# A nanobody against proteasome assembly chaperone 4

A lysine on a helix of proteasome assembly chaperone 4, from Glomeromycetes fungi, offers a binder two kinds of chemistry: a charged tip and a hydrocarbon stem. This nanobody reaches it with all three of its CDR loops. Every structure and outcome described here comes from computation, and none from measurement.

Target sequence: MPSEPTTPLCKVYNSTHLFINQKVLFQITTFEDSAFIWVGVAENEVLGNLAVAMPPISSRNNNNNIKASATTILTKDLTETSKQFGQKLATKFKKQFFVSFNLPSNADQMMFSFAEKKVISMINEIWIP

Starting nanobody: QVQLVESGGSLVQPGGSLRLSCAASGRIDDTYRIGWFRQAPGKEREFVAAIQLLDGDTNYADSAKGRFTLSRDNTKNTVYLQMNSLKPDDTAVYYCAAADSLFALNLPEFYDYWGQGTQVTVSS

A model of the two together, with the target as the first chain:
């Protein structure tokens, strides 16, 4: 190559937000057409769940559309939250996502909704000029 | 932007049936949750039912279970609330709401878009 880029091709974004008394940690690693989403809790940071989601595919004639799909790669707790969230993100943003959603086993739907909204807010800040 | 228009509110007798429609203008995709709320005079807004468009999962308030059914018509971008066995206590303004959330079920503050409401009156 005549020259090499001086800027990394991936970027890492971190944030921390408080849900009631629990610090929730967010890390998004972006690539050109995909992202890795990790969500965890302070003082129990794990990577116990992982799913991959592929964006929707439209044919040129628009006759055979393939919906966004997701599959579980790793699960610690029989939940499908990482898979479901990955499918939503791939549908919404038309990109590939790896999602690792690691909230406590006693997390309720309000905690999941909180984390969901924070991730989407971060992605919107990253990919909306 | 999403805009929601409710229709189908009417006066009905106790024991009757009514179907409410929530038509979305603009684009609603499968990542949205659509909810129905209601508000009787002098009372706070209360959850009735919601459907998650991604997988079709539905959730109903205890007061609605067994009597109300949500359905969706993808070709018209419309969600329906079928209400059977109506009681005077069901009298209220019914609101359709939309949220970009997999998890926000019962709380109005999680819904970003709201319709203007349609009046349902159940009178003996």
């Amino acid at each position: 190559m005549p020259s090499e880029p001086t800027t990394p091709l991936c970027k890492v974004y971190n944030s921390t937000h408080l849900f009631i008394n629990q610090k929730v940690l967010f890390q998004i690693t972006t690539f050109e057409d995909s992202a890795f989403i990790w969500v965890g809790v302070a003082e129990n940071e794990v990577l116990g769940n992982l799913a991959v989601a592929m964006p929707p595919i439209s044919s040129r004639n628009n006759n055979n559309n393939i919906k966004a799909s997701a599959t579980t790669i790793l699960t610690k707790d029989l939940t499908e939250t990482s898979k479901q969230f990955g499918q939503k993100l791939a549908t919404k943003f038309k990109k590939q996502f790896f999602v690792s959603f690691n909230l406590p086993s006693n997390a309720d739907q309000m905690m999941f909704s909180f984390a969901e909204k924070k991730v989407i807010s971060m992605i919107n800040e990253i990919w909306i000029p | 932007q999403v805009q929601l228009v409710e229709s189908g509110g009417s006066l009905v007798q106790p024991g009757g049936s009514l179907r409410l429609s929530c038509a979305a203008s603009g684009r609603i995709d499968d990542t949205y949750r659509i909810g129905w709320f209601r508000q009787a005079p002098g009372k706070e807004r209360e959850f009735v039912a919601a459907i998650q468009l991604l997988d079709g999962d539905t959730n109903y308030a205890d007061s609605a279970k067994g009597r109300f059914t949500l359905s969706r018509d993808n070709t018209k971008n419309t969600v329906y609330l079928q209400m059977n066995s109506l009681k005077p206590d069901d009298t209220a303004v019914y609101y359709c709401a939309a949220a970009d959330s997999l998890f926000a079920l019962n709380l109005p503050e999680f819904y970003d878009y709201w319709g203007q409401g349609t009046q349902v009156t159940v009178s003996s």

Numbering runs sequentially along each chain, without an antibody scheme. The lysine is the target's Lys88, which forms a salt bridge with nanobody Asp100, as does nearby Lys92. Beside Asp100, the nanobody's Leu102 and Phe103 lie between the target helices bearing Lys88 and Glu116. Each variant is made from the current lead, initially the starting nanobody, and compared with it.

## Leu54→Asp

Leu54, in CDR2, rests against the target's Lys88. With aspartate there, the variant ranks worse and is set aside. It has no reliable pose. An acid might seem a natural partner for lysine, but the leucine probably serves by covering the lysine's stem, which a short, charged group does poorly.

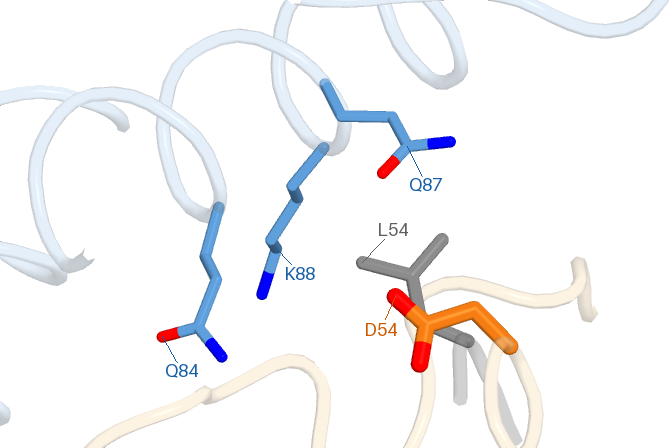
Leu54→Asp overlaid on the earlier pose, with the old side chain gray, the new one orange, and target Gln84, Gln87 and Lys88 blue. These views use one predicted model apiece and draw its polar contacts as dashes; the text goes by what most predictions agree on, which may be fewer bonds.

## Leu54→Tyr + Leu102→Tyr + Phe103→Tyr

Leu54 touches the target's Lys88. In CDR3, Leu102 contacts target Gln84, Phe85, Lys88 and Glu116, while Phe103 meets Thr81, Phe112, Ser113 and Glu116. Computed binding drops sharply, and the lead stands. The complex cannot be placed with confidence. Added bulk and hydroxyl groups may crowd the interface, though no single tyrosine can be blamed.

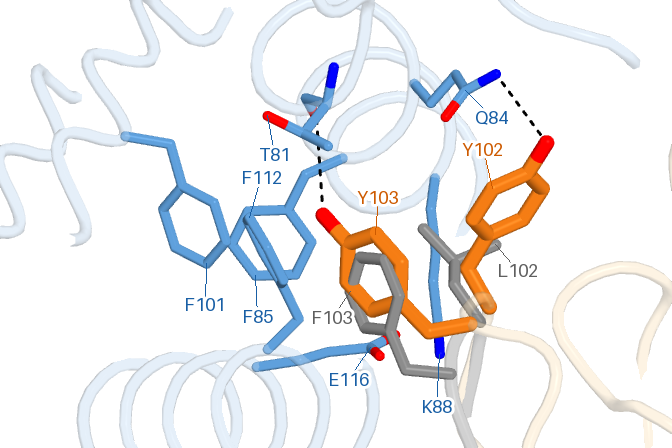
Phe103→Tyr and Leu102→Tyr, shown with target residues including Phe85, Lys88, Phe112 and Glu116.

## Asp57→Ser

Asp57 of CDR2 has no lasting contact with the target. Computed binding is essentially unchanged, so the aspartate stays. Serine makes no steady contact either, suggesting that the charge here matters little.

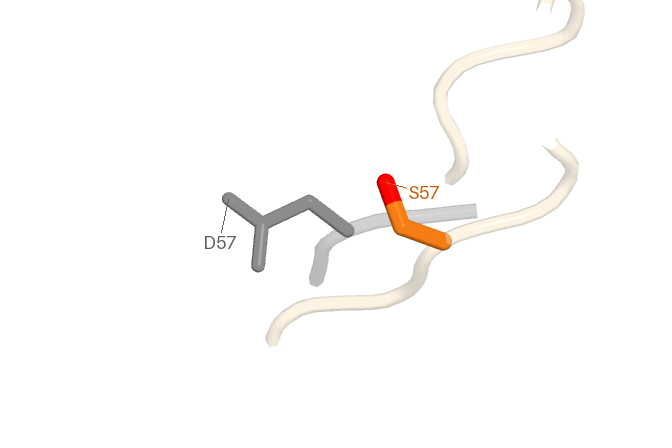
Asp57→Ser, with no target residue near enough to be drawn.

## Leu54→Tyr + Leu102→Gly

Both leucines lean on the target's Lys88, and Leu102 also hydrogen-bonds through its backbone to target Glu116. This variant ranks far worse and is dropped. No dependable pose emerges. Glycine plausibly leaves a gap and loosens CDR3, although the tyrosine may share responsibility.

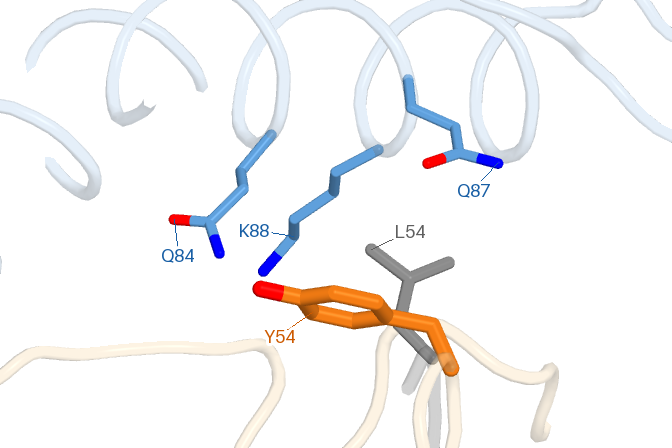
Leu54→Tyr superimposed on the earlier pose beside target Gln84, Gln87 and Lys88.

## Asp55→Asn + Phe103→Asp

Asp55, in CDR2, only grazes the target's Gln84, whereas Phe103 is well packed against target Phe112 and its neighbors. The pair is expected to reduce affinity greatly and is not kept. With the pose uncertain, chemistry points to Phe103→Asp as the likelier cause, since it removes a ring and brings negative charge near target Glu116.

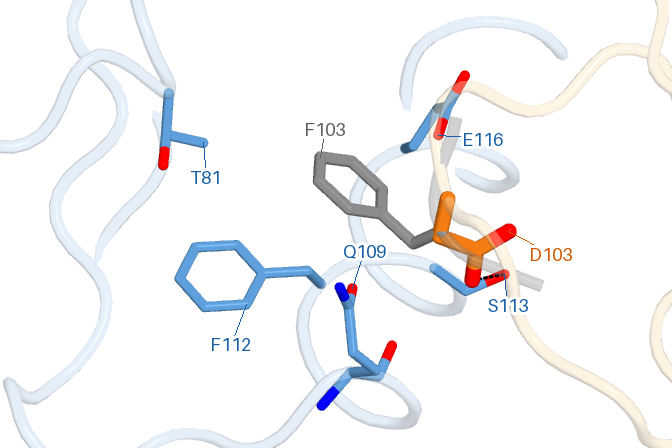
Phe103→Asp with target Thr81, Gln109, Phe112, Ser113 and Glu116.

## Leu54→Asp + Leu102→Phe + Phe103→Ile

These swaps replace both leucines on the target's Lys88 and the ring against its Phe112. Computed binding again falls steeply, leaving the lead in place. There is no trustworthy pose. Leu54→Asp is unfavorable alone, but the larger loss suggests that CDR3 needs particular shapes as well as hydrophobicity.

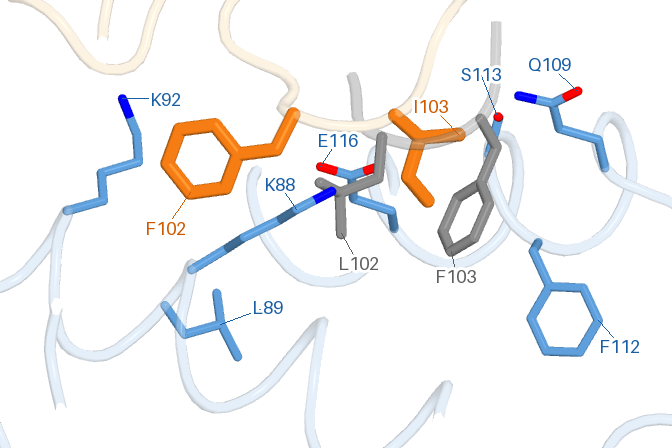
Phe103→Ile and Leu102→Phe, with target residues including Lys88, Phe112 and Glu116.

## Leu54→Ser + Ala104→Pro

Leu54 covers part of the target's Lys88, and Ala104 in CDR3 brushes target Ser113. The result ranks much worse and is discarded. Its binding mode is unresolved. Serine gives up nonpolar surface, while proline restricts the backbone and removes an amide hydrogen, so either could be responsible.

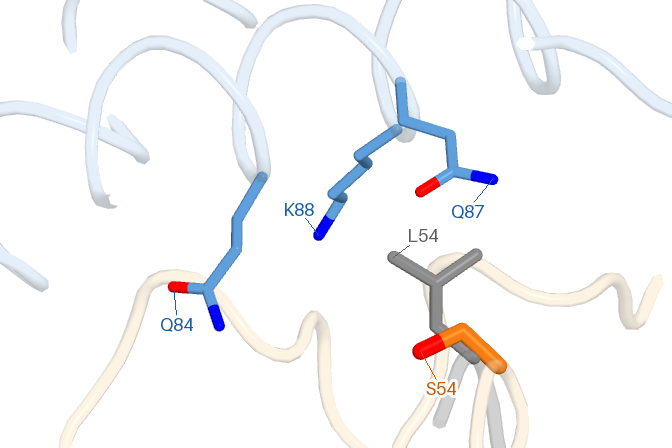
Leu54→Ser placed on the earlier pose, near target Gln84, Gln87 and Lys88.

## Asp30→Val

Asp30, in CDR1, makes no consistent contact with the target. Computed binding goes up with valine, and this variant becomes the current lead. Val30 packs against Asn65 in a target loop. An uncharged side chain is probably easier to settle at the interface rim than a carboxylate, which holds water tightly.

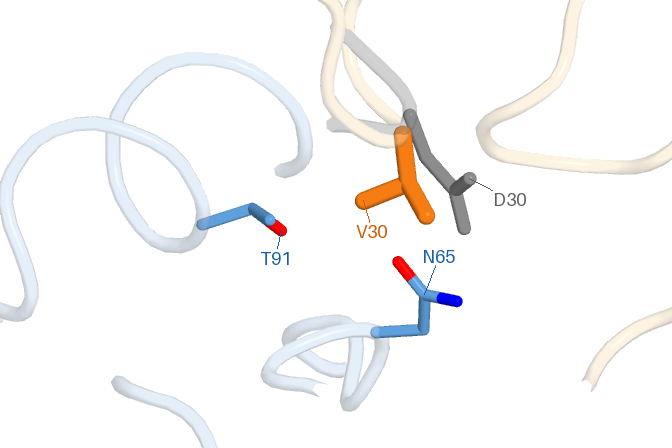
Asp30→Val beside target Asn65 and Thr91.

## Ser101→Leu + Ala104→Gly

In CDR3, Ser101 hydrogen-bonds to the target's Glu116, and Ala104 now lightly touches target Gln109. Together the swaps are expected to enhance affinity, and both are carried forward.

Leu101 lies across target Ser113, Glu116 and Lys117, while Gly104 skims Gln109 and Ser113. Nanobody Phe103 resettles, gaining packing on target Phe85 and Phe101 and trading a backbone hydrogen bond to Gln109 for one to Glu116. It loses its packing on Ser113, as Leu102 does on Glu116. Covering the stems of charged residues may outweigh the serine's hydrogen bond, and glycine may let the loop adjust, but the two effects cannot be separated.

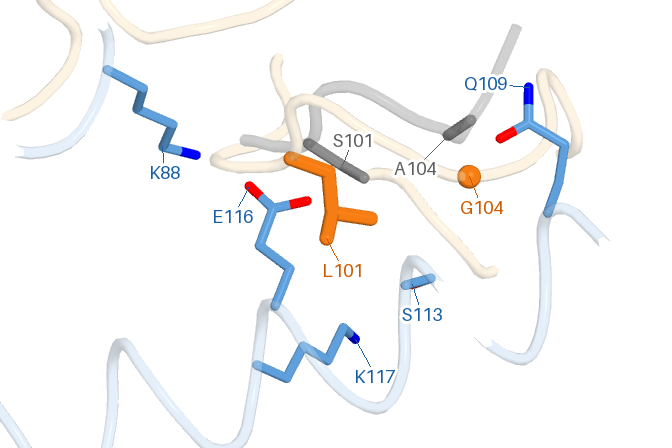
Ser101→Leu and Ala104→Gly, with target residues including Gln109, Ser113, Glu116 and Lys117.

## Arg33→Ser + Leu54→Ile + Phe110→Ile

Arg33 in CDR1 has no stable target contact. In the current lead, Leu54 sits against target Lys67 and Thr91, and Phe110 of CDR3 against target Met110 and Ser113. The combination ranks better and takes over as the lead.

Ile54 keeps the leucine's partners, adds target Gln87 and forms a backbone hydrogen bond to Lys67. Ser33 makes no steady contact, and Ile110 only brushes target Ser113 and Lys117. Elsewhere, nanobody Thr31 and Gly104 gain backbone hydrogen bonds to target Lys88 and Gln109, respectively. Nanobody Leu107 picks up target Met110, while Leu105 leaves Gln109. A snugger fit of the loops is a reasonable explanation, though the credit belongs to the set.

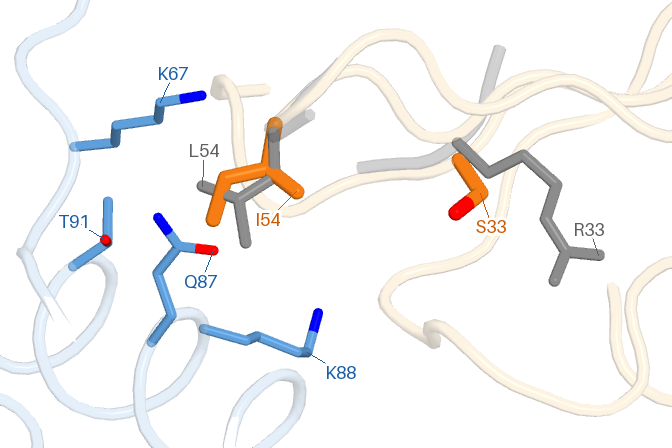
Leu54→Ile and Arg33→Ser, shown with target Lys67, Gln87, Lys88 and Thr91.

## Glu109→Asp

The nanobody's Glu109, in CDR3, makes glancing contact with target Met110 and Lys117. The variant ranks about level with the lead and is not adopted. Asp109 still grazes Lys117, and nanobody Ile54 gains packing on target Lys88. The length of so peripheral an acid seems unimportant.

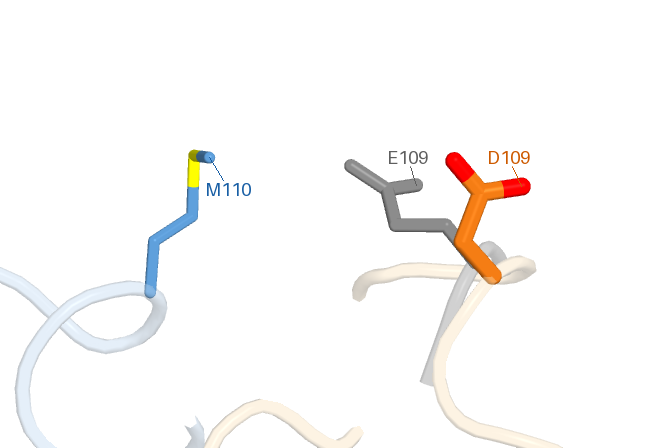
Glu109→Asp near target Met110.

## Ile54→Tyr + Asp57→Tyr + Phe103→Tyr

Ile54 engages target Lys67, Gln87 and Thr91, and Asp57 just reaches Gln84. Phe103 nestles among target Thr81, Phe85, Phe112 and Glu116. A large fall in computed binding follows, so the lead is retained.

Tyr54 keeps only the packing on Lys67, and Tyr57 finds no steady partner. Tyr103 hydrogen-bonds to the backbone of Thr81 and packs on Ser113, but loses Phe85. The new hydrogen bond apparently cannot repay the contacts lost across the variant.

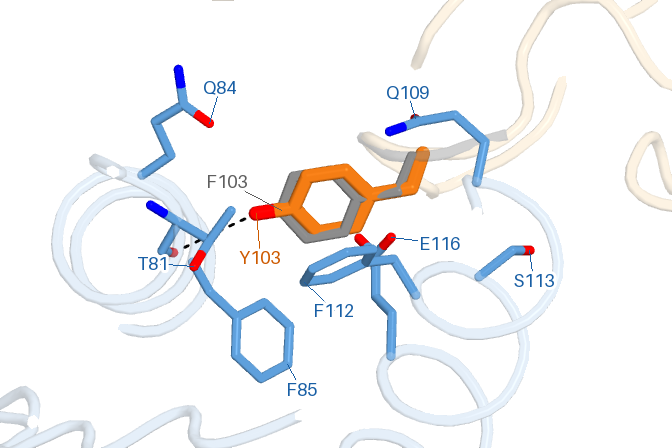
Phe103→Tyr among target residues including Thr81, Phe85, Phe112 and Glu116.

## Gln52→Arg + Asp57→Ser + Pro108→Glu

Gln52 and Asp57 of CDR2 lie at the fringe of the target's Gln84, while Pro108 in CDR3 has no regular contact. Computed binding holds roughly steady, and the lead is unchanged. The replacements remain just as peripheral, though nanobody Ile54 adds contact with target Lys88. These charges probably lie too far from any partner to count.

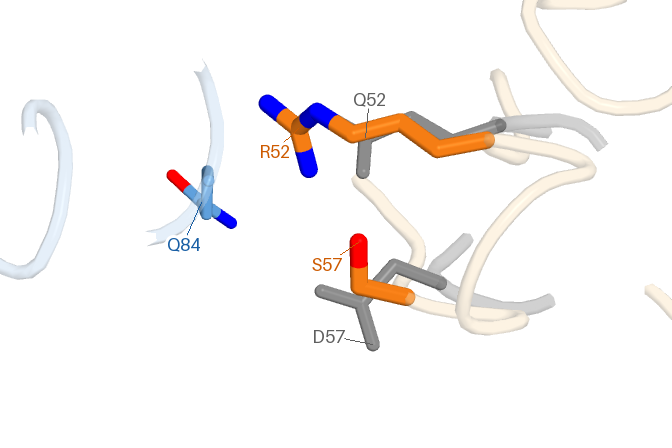
Gln52→Arg and Asp57→Ser near target Gln84.

## Phe103→Asn + Gly104→Asp + Leu107→Pro

Phe103 lies against the target's Phe85 and Phe112, Gly104 bonds through its backbone to target Gln109, and Leu107 covers Gln109 and Met110. This variant ranks worse and is not taken forward.

The pose shifts. Asn103 leaves the aromatic residues and hydrogen-bonds to target Lys88 and Glu116. Asp104 bonds through its backbone to Ser113 but sits near the like charge of Glu116, and Pro107 keeps only faint contacts. Nanobody Asp29 and Thr31 gain polar links to target Lys92, and Gln52 to Lys88, yet Asp100 loses its salt bridge with Lys88. The new polar contacts seem a poor exchange for lost packing and added repulsion.

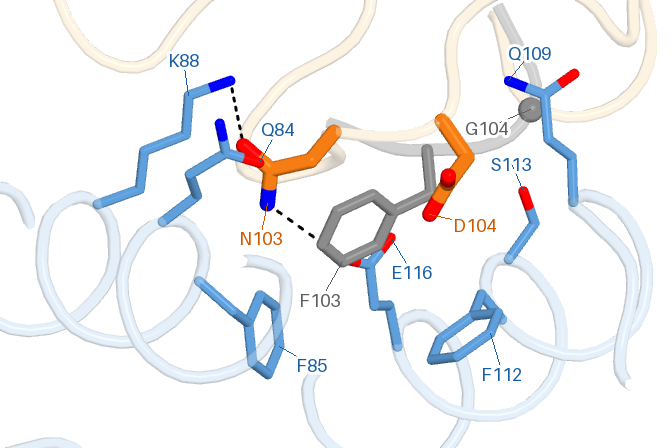
Phe103→Asn and Gly104→Asp, with target residues including Lys88, Ser113 and Glu116.

## Val30→Thr

In the current lead, Val30 makes only slight contact with the target's Thr91. Threonine leaves computed binding much as it was, so valine remains. Thr30 touches Thr91 just as lightly, and nanobody Asp29 gains a salt bridge with target Lys92. The tie suggests that this position favors a small, uncharged, branched residue without requiring a wholly nonpolar one.

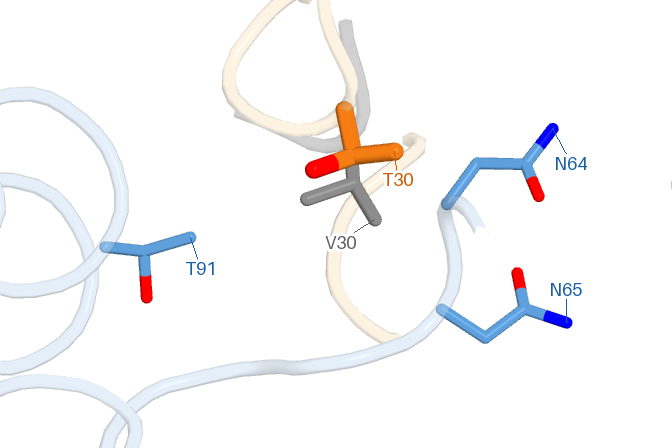
Val30→Thr beside target Asn64, Asn65 and Thr91.

## The resulting design

The best design carries Asp30→Val + Arg33→Ser + Leu54→Ile + Ser101→Leu + Ala104→Gly + Phe110→Ile. It ranks far better than the start, and its interface is predicted with confidence.

Final nanobody: QVQLVESGGSLVQPGGSLRLSCAASGRIDVTYSIGWFRQAPGKEREFVAAIQLIDGDTNYADSAKGRFTLSRDNTKNTVYLQMNSLKPDDTAVYYCAAADLLFGLNLPEIYDYWGQGTQVTVSS

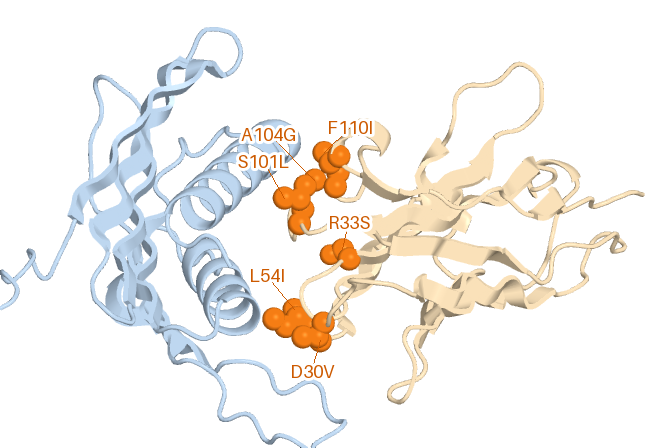
The whole final complex, with the target pale blue, the nanobody pale orange and the side chains that differ from the start as orange spheres.

## What this target wants from a binder

The predictions favor a CDR3 that combines charge pairing with nonpolar packing. Nanobody Asp100, never varied here, pairs with target Lys88 and Lys92, while Thr31 packs alongside. Leu102 covers target Gln84 and Lys88, Phe103 meets Phe85 and Phe112, and both hydrogen-bond to Glu116 through their backbones. Every variant altering Leu102 or Phe103 ranks worse, although each includes other swaps.

Around this core, the favored binder has leucine at 101 across target Glu116 and Lys117, a flexible glycine at 104 beside Gln109, and leucine at 107 on Met110. Its position 54 suits a branched aliphatic side chain, and position 30 a small, uncharged one.

The predictions argue against aspartate at binder position 54 and, less directly, against tyrosine or serine there. They also disfavor combinations that put polar side chains at 103, proline at 104, or an acid beside target Glu116. The swaps tried at binder positions 52, 108 and 109, like serine at 57, make little computed difference.